The binder covered a patch where short helical stretches of the target meet an extended loop, a surface of hydrophobic side chains interspersed with polar and acidic ones. The target was a halobacterial output domain-containing protein from Natrialbaceae, possibly a single domain of it, and the binder was a 120-residue nanobody.

Target sequence: MNERTTTNSPGCGFGQRVQYDRDDNEPPSIAVATALATYHGEDVTDSSVRLYDHIDPEALDSLFVHTYQGGTRSNGTVIFDVGEVTVTVRPETVEVAE

Starting nanobody: QVQLVESGGALVQPGGSLRLSCAASGFTFSYSIMSWYRQAPGKEREWVAAILVSSGIISYEDSVKGRFTISRDDARNTVYLQMNSLKPEDTAVYYCARREVFRQDEFRYWGQGTQVTVSS

Predicted complex (target, then binder):
């Protein structure tokens, strides 16, 4: 697995946190799947994550189309839960934390 | 309709090289995890290599690391397996497989396979 950025954020005793930096050409949905696999210690090519159970990946990608197809960056943020973790999608990053 | 067509299998000598191709259609290529599997006579099918097409993240089974290279050509919707330093134990039918990265294994589809034989 190519881990782009993993930061443990020490503080009030929180668990694991993954921060994934998304390339402009990478769809947000793919970044989310990869970040979730990383959080669970899995290779994304062999991950059990079922993103369709939680959000429509194509809809997510359409919200950020300008940020992954070379357009003007937006300031939107999408937040949703996958089981016990919260996924936060920003124009350039995906964060997965409890 | 999902279609996966493997090609490139041949008889080669030990130490030789071979490149397999898998032409794919009927699905969104960028959302795919494309994999190679192989099945030797009398054995169960085993995983060899995988690539997440959109990002290029790759994984290999330990016995092929450093000898096999998986790659893709997005313009042709094609996945390749470059096999170098071939050994008799690499003899098998090689299968291309596809799974959508967002869904469970029940959506895995298989090609018909291409035979690779490594013998003197």
């Amino acid at each position: 697995m190519n881990e782009r950025t993993t930061t443990n954020s020490p503080g009030c005793g929180f668990g694991q946190r993954v921060q994934y930096d998304r390339d402009d050409n990478e769809p947000p949905s793919i970044a989310v799947a990869t970040a979730l696999a990383t959080y669970h210690g899995e290779d994304v090519t062999d991950s059990s994550v079922r993103l369709y159970d939680h959000i429509d990946p194509e809809a997510l990608d359409s919200l950020f189309v300008h940020t992954y197809q070379g357009g003007t960056r937006s300031n939107g943020t999408v937040i949703f839960d996958v089981g016990e973790v919260t996924v936060t999608v920003r124009p350039e990053t995906v964060e997965v934390a409890e | 309709q999902v279609q996966l067509v493997e090609s490139g299998g041949a008889l080669v000598q030990p130490g030789g090289s071979l490149r397999l191709s898998c032409a794919a259609s009927g699905f969104t290529f960028s959302y795919s995890i494309m994999s190679w599997y192989r099945q030797a006579p009398g054995k169960e099918r085993e995983w060899v290599a995988a690539i997440l097409v959109s990002s290029g993240i790759i994984s290999y089974e330990d016995s092929v690391k450093g000898r096999f290279t998986i790659s893709r050509d997005d313009a042709r919707n094609t996945v390749y397996l470059q096999m170098n330093s071939l050994k008799p134990e690499d003899t098998a039918v090689y299968y291309c497989a596809r799974r959508e990265v967002f869904r469970q294994d029940e959506f895995r589809y298989w090609g018909q396979g291409t035979q690779v034989t490594v013998s003197s």

All structures and effects on binding described here were computed, and none was measured in a laboratory. Residues are numbered sequentially along each chain, without an antibody numbering scheme.

At the start, the nanobody's Y31 in CDR1 and its L52 and S54 in CDR2 gathered around target I30. Its I33, A50, I57, S59 and R99 met the target loop at V44 and T45, while F102 in CDR3 lay among helical residues from target S29 to P57. Each design added a mutation to the running best, initially this sequence.

I57Y, in CDR2, was predicted to benefit binding relative to the start. Isoleucine had touched only target V44, whereas tyrosine lay against D43, V44 and T45 and formed a hydrogen bond with D43. A broad ring with a polar tip probably suited this partly hydrophobic, partly acidic loop. The mutation was carried forward.

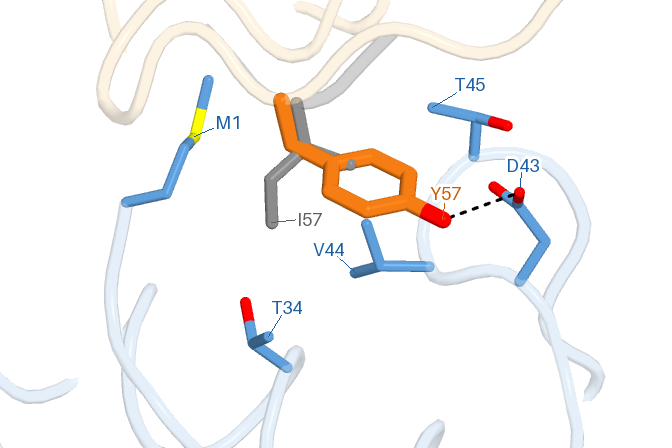
I57Y, with the old side chain in gray, the new one in orange, and target residues including D43, V44 and T45 in blue. These views use one predicted model apiece and draw its polar contacts as dashes; the text goes by what most predictions agree on, which may be fewer bonds.

For binding to the target, F102L in CDR3 was modelled as detrimental. Leucine still reached target S29, I30, Y52 and P57, but lost the ring's contacts with A33 and L51 and the backbone hydrogen bond to L51. Nanobody Q104 gained a contact with target S48, apparently too little to offset a less completely filled site.

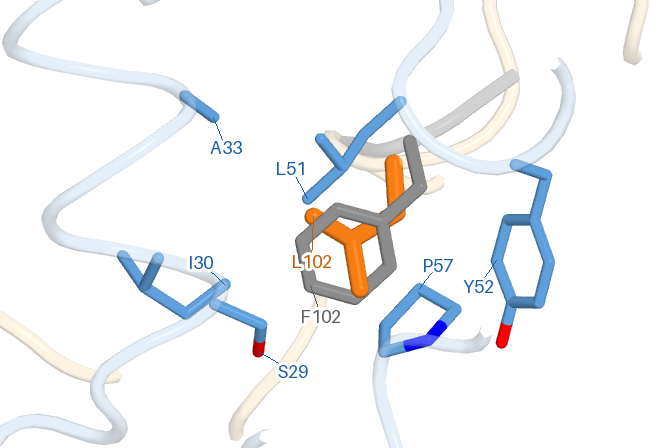
F102L among target S29, I30, A33, L51, Y52 and P57.

Following S54K in CDR2, the complex was predicted to be far less stable. Serine had rested on target I30, and with lysine the nanobody could no longer be placed reliably. A long, charged side chain may have been hard to accommodate beside that hydrophobic residue.

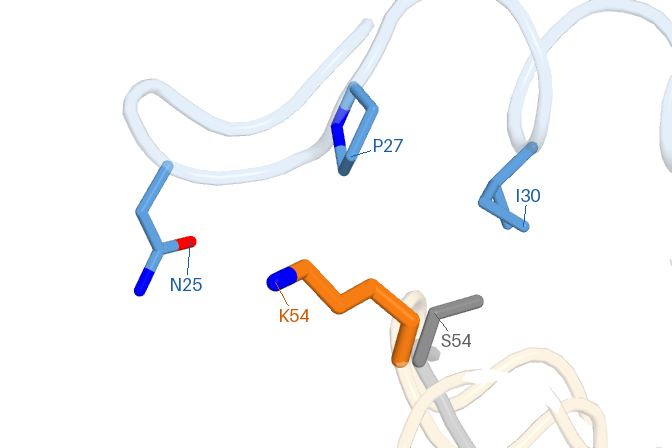
S54K near target N25, P27 and I30.

Per the model, L52W in CDR2 probably impaired recognition of the target severely. Leucine had bridged target I30 and V44, while the tryptophan variant gave no dependable binding arrangement. The large ring system plausibly exceeded the space between them.

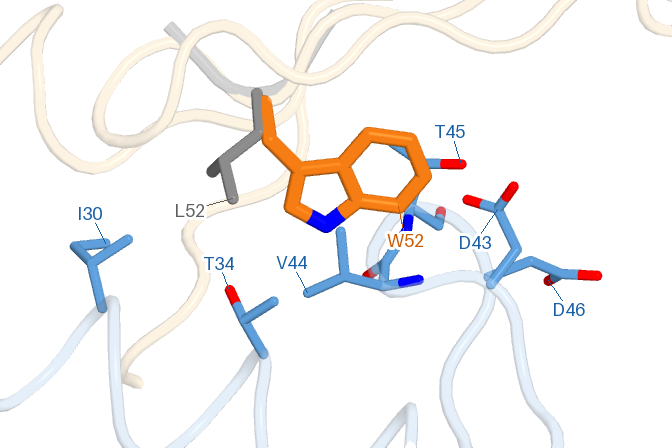
L52W laid onto the earlier design's pose, near target I30, T34, V44 and T45.

The R99G variant, altered in CDR3, showed greatly reduced binding in the prediction. Arginine had donated a hydrogen bond to the backbone of target T45, and with glycine the nanobody's position became uncertain. Besides removing that bond, glycine may have loosened CDR3, so the bond alone could not be blamed.

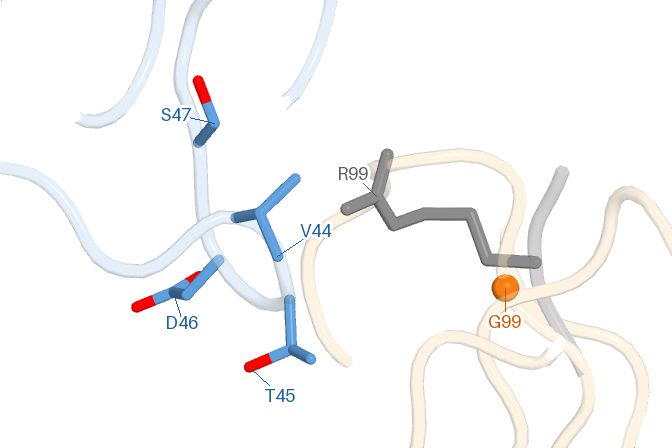
R99G overlaid on the earlier pose, beside target V44, T45, D46 and S47.

Variant G56M, in CDR2, was computed to lower affinity sharply. Glycine had made no consistent contact with the target, and methionine yielded no trustworthy complex, so contacts did not explain the result. The CDR2 turn may depend on backbone angles that glycine adopts most easily.

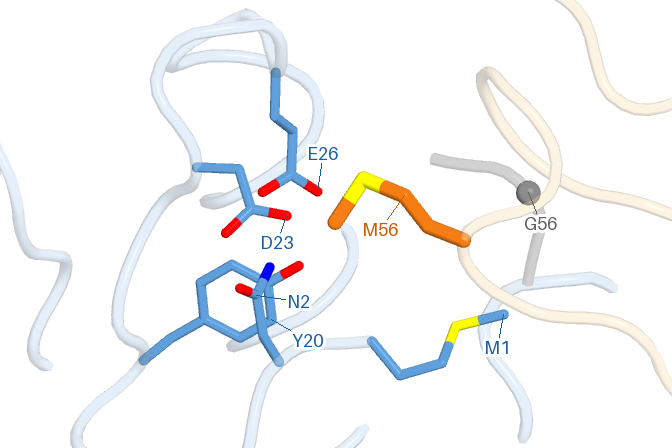
G56M placed on the earlier pose, with target Y20, D23 and E26.

Relative to the running best, S54N was expected to be highly detrimental to binding. Where serine had sat against target I30, asparagine left the model without a convincing placement. Together with lysine, this suggested that the position had little tolerance for extra bulk.

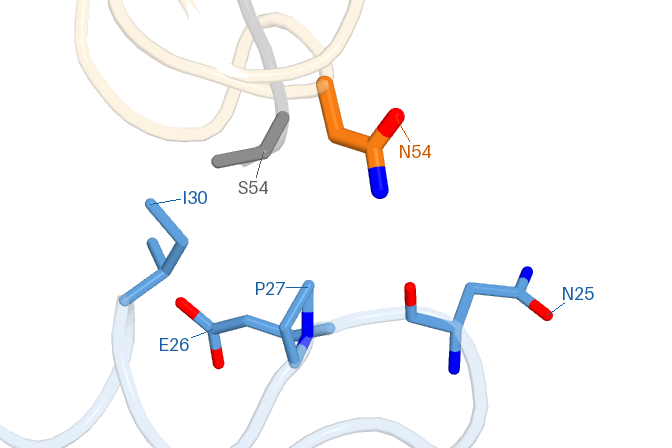
S54N superimposed on the earlier pose, near target N25, E26, P27 and I30.

For predicted binding, S54A was beneficial. Alanine kept the contact with target I30 and added one with P27. A methyl group probably matched these nonpolar neighbours better than a hydroxyl did, while demanding no more room. S54A joined I57Y in the running best.

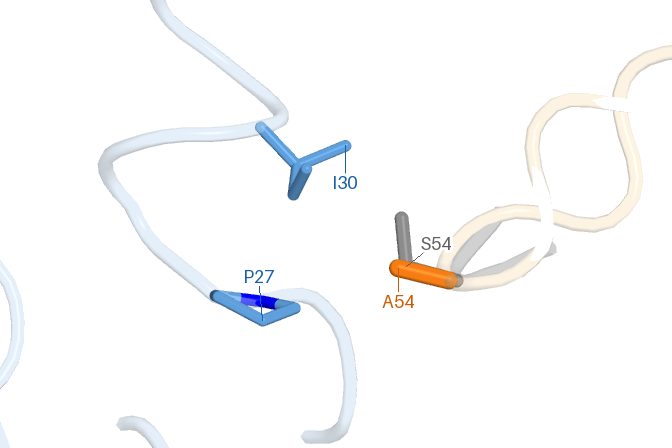
S54A beside target P27 and I30.

After Y57V, the modelled complex was less stable. Valine touched only target V44, giving up the packing on D43 and T45 and the hydrogen bond to D43. Nanobody R99 also lost its bond to the target T45 backbone. Like the original isoleucine, valine seemed to lack the reach and polar tip that this loop rewarded.

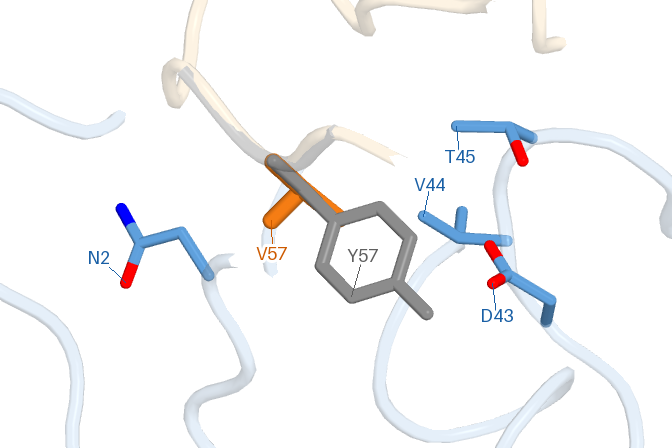
Y57V against target D43, V44 and T45.

According to the model, Y31W in CDR1 probably weakened recognition. Tyrosine had contacted target I30 and E58 and hydrogen bonded to D61. Tryptophan retained E58 and reached target Y52 but lost I30 and D61, suggesting that a larger ring was a poor exchange for a well-placed hydroxyl.

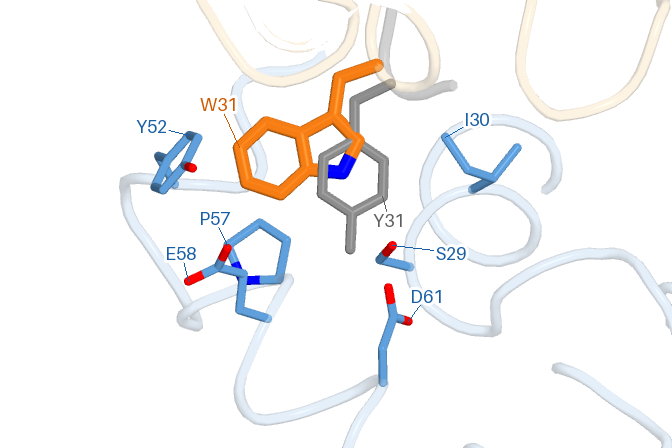
Y31W with target I30, Y52, E58 and D61.

The E100L variant, in CDR3, showed reduced binding in the model. Glutamate and leucine both leaned on target Y52, so the contacts offered no explanation for the decline.

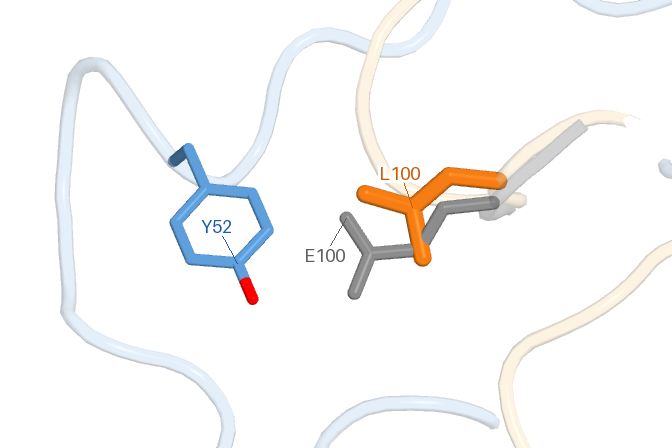
E100L next to target Y52.

Variant S30A, in CDR1, was predicted to roughly preserve affinity. Both serine and alanine only grazed target I30, consistent with a hydroxyl that contributed little at the rim of the interface. The running best kept serine.

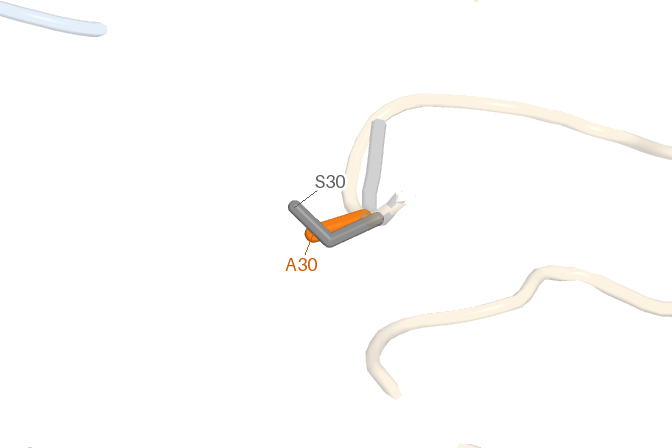
S30A, with no target residue close enough to be drawn.

S55L, in CDR2, was predicted to bind less well than the running best. Serine had only brushed target E26 and I30, and leucine made firmer contact with both. The added packing brought no net gain, perhaps because it put a hydrophobic group against the charged E26.

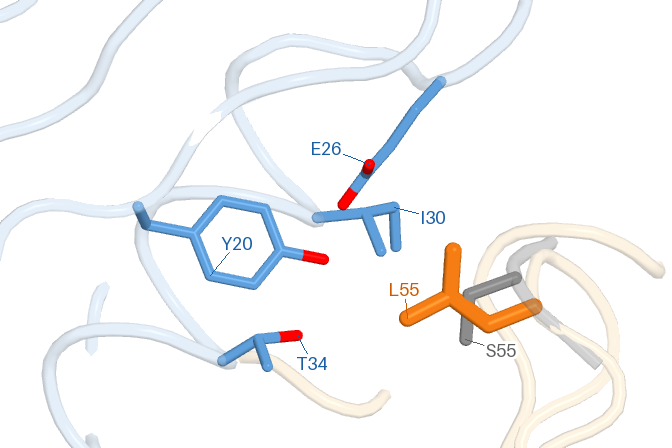
S55L near target Y20, E26, I30 and T34.

For binding, A54I was computed to be strongly detrimental. Isoleucine touched target P27 and I30 just as alanine had, but elsewhere nanobody Y31 parted from target E58, nanobody L52 from target I30, and nanobody F102 from target A33. The branched side chain appeared to wedge the surfaces apart, implying that position 54 needed to be small even when nonpolar.

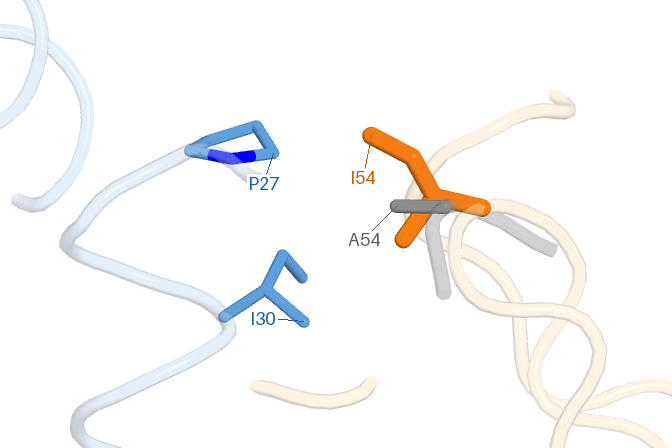
A54I against target P27 and I30.

Following E100F, the predicted complex was about equally stable. Phenylalanine rested on target Y52 as glutamate had, while nanobody R99 lost its hydrogen bond to the target T45 backbone. The contacts did not reveal why phenylalanine was tolerated when leucine was not. The mutation was not carried forward.

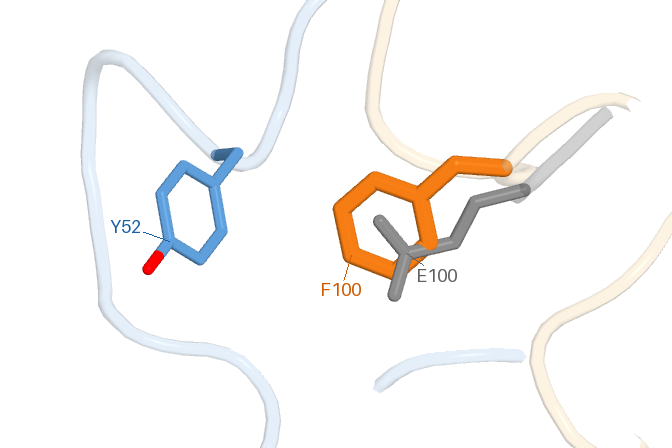
E100F beside target Y52.

Per the model, L52S probably did major harm to recognition. Leucine's bridge between target I30 and V44 gave way to a complex with no well-defined arrangement. Since small, polar serine and bulky tryptophan both fared badly, the site seemed to call for a medium-sized hydrophobic residue.

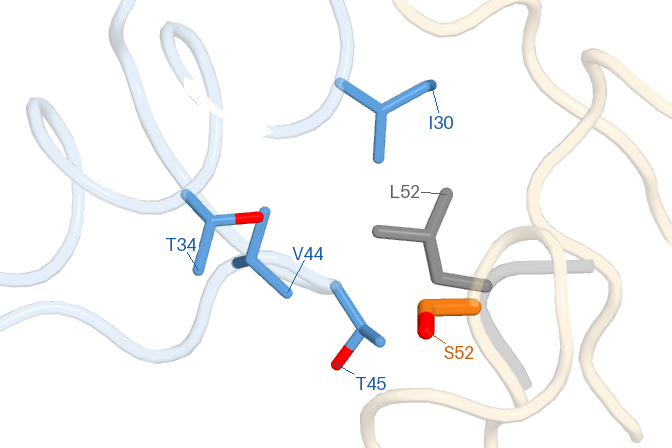
L52S laid onto the earlier pose, with target I30, T34, V44 and T45.

The F102Y variant showed weaker predicted binding. Tyrosine gained a hydrogen bond to target S29 and kept the backbone bond to L51, but no longer packed against A33 or Y52. The bond from nanobody R99 to target T45 also disappeared. Accommodating the hydroxyl may have shifted the ring at a cost greater than the new bond repaid.

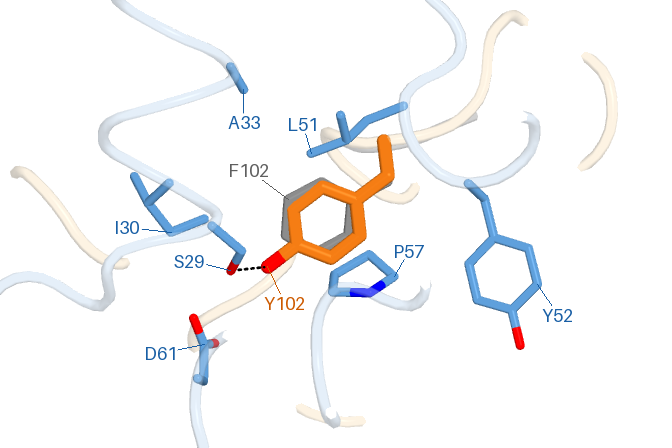
F102Y among target S29, I30, A33, L51, Y52 and P57.

Variant A50Y, in CDR2, was modelled as greatly lowering affinity. Alanine had sat against target T45, and with tyrosine no credible placement emerged. There was probably no room for a ring where the target loop approached so closely.

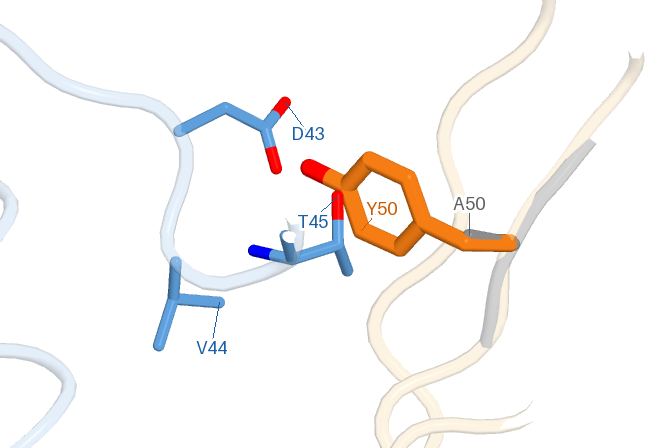
A50Y overlaid on the earlier pose, beside target D43, V44 and T45.

R103Y, in CDR3, was expected to benefit binding relative to the running best. Arginine had leaned on target Y52, whereas tyrosine lay along V49 and R50 and hydrogen bonded to the backbone of S47. Nanobody Q104 picked up a contact with target Y52 as F102 lost its packing there. Nanobody Y31 also left target I30, and R99 lost its bond to target T45. The new hold on the loop, perhaps helped by removing a positive charge near target R50, apparently outweighed these losses. The mutation was kept.

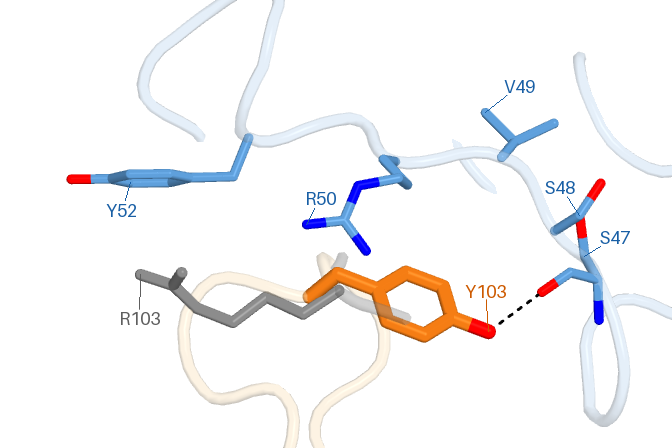
R103Y with target S47, S48, V49, R50 and Y52.

The best design overall combined S54A, I57Y and R103Y. It was predicted to bind far better than the start, and its interface was modelled with confidence.

Final nanobody: QVQLVESGGALVQPGGSLRLSCAASGFTFSYSIMSWYRQAPGKEREWVAAILVASGYISYEDSVKGRFTISRDDARNTVYLQMNSLKPEDTAVYYCARREVFYQDEFRYWGQGTQVTVSS

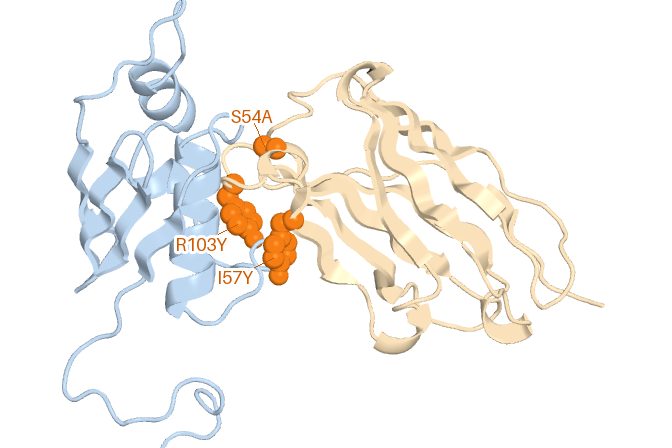
The whole final complex, with the target in pale blue, the nanobody in pale orange, and the side chains changed by S54A, I57Y and R103Y as orange spheres.

On the helical part of the target, the predictions favored closely fitted nonpolar side chains. These were phenylalanine at nanobody position 102, against target S29, I30, L51 and P57; leucine at 52, spanning target I30 and V44; and alanine at 54, beside target P27 and I30. Where the surface turned polar, they favored tyrosines that could both pack and hydrogen bond: position 31 with target D61, 57 with target D43, and 103 with the backbone of target S47. In the final model, nanobody S59 also bonded to target D43, the F102 backbone paired with that of target Y52, and nanobody E106 formed a salt bridge with target R50, although no design tested those interactions separately.

The predictions argued most strongly against adding bulk at nanobody positions 50, 54 and 56, making 52 much larger or small and polar, and replacing R99 with glycine, even though its hydrogen bond appeared dispensable. They also disfavored leucine at 55 or 100, tryptophan at 31, valine at 57, and either leucine or tyrosine at 102. Overall, they favored keeping the close-fitting CDR2 positions compact and covering the target's D43 to R50 loop with tyrosine rings.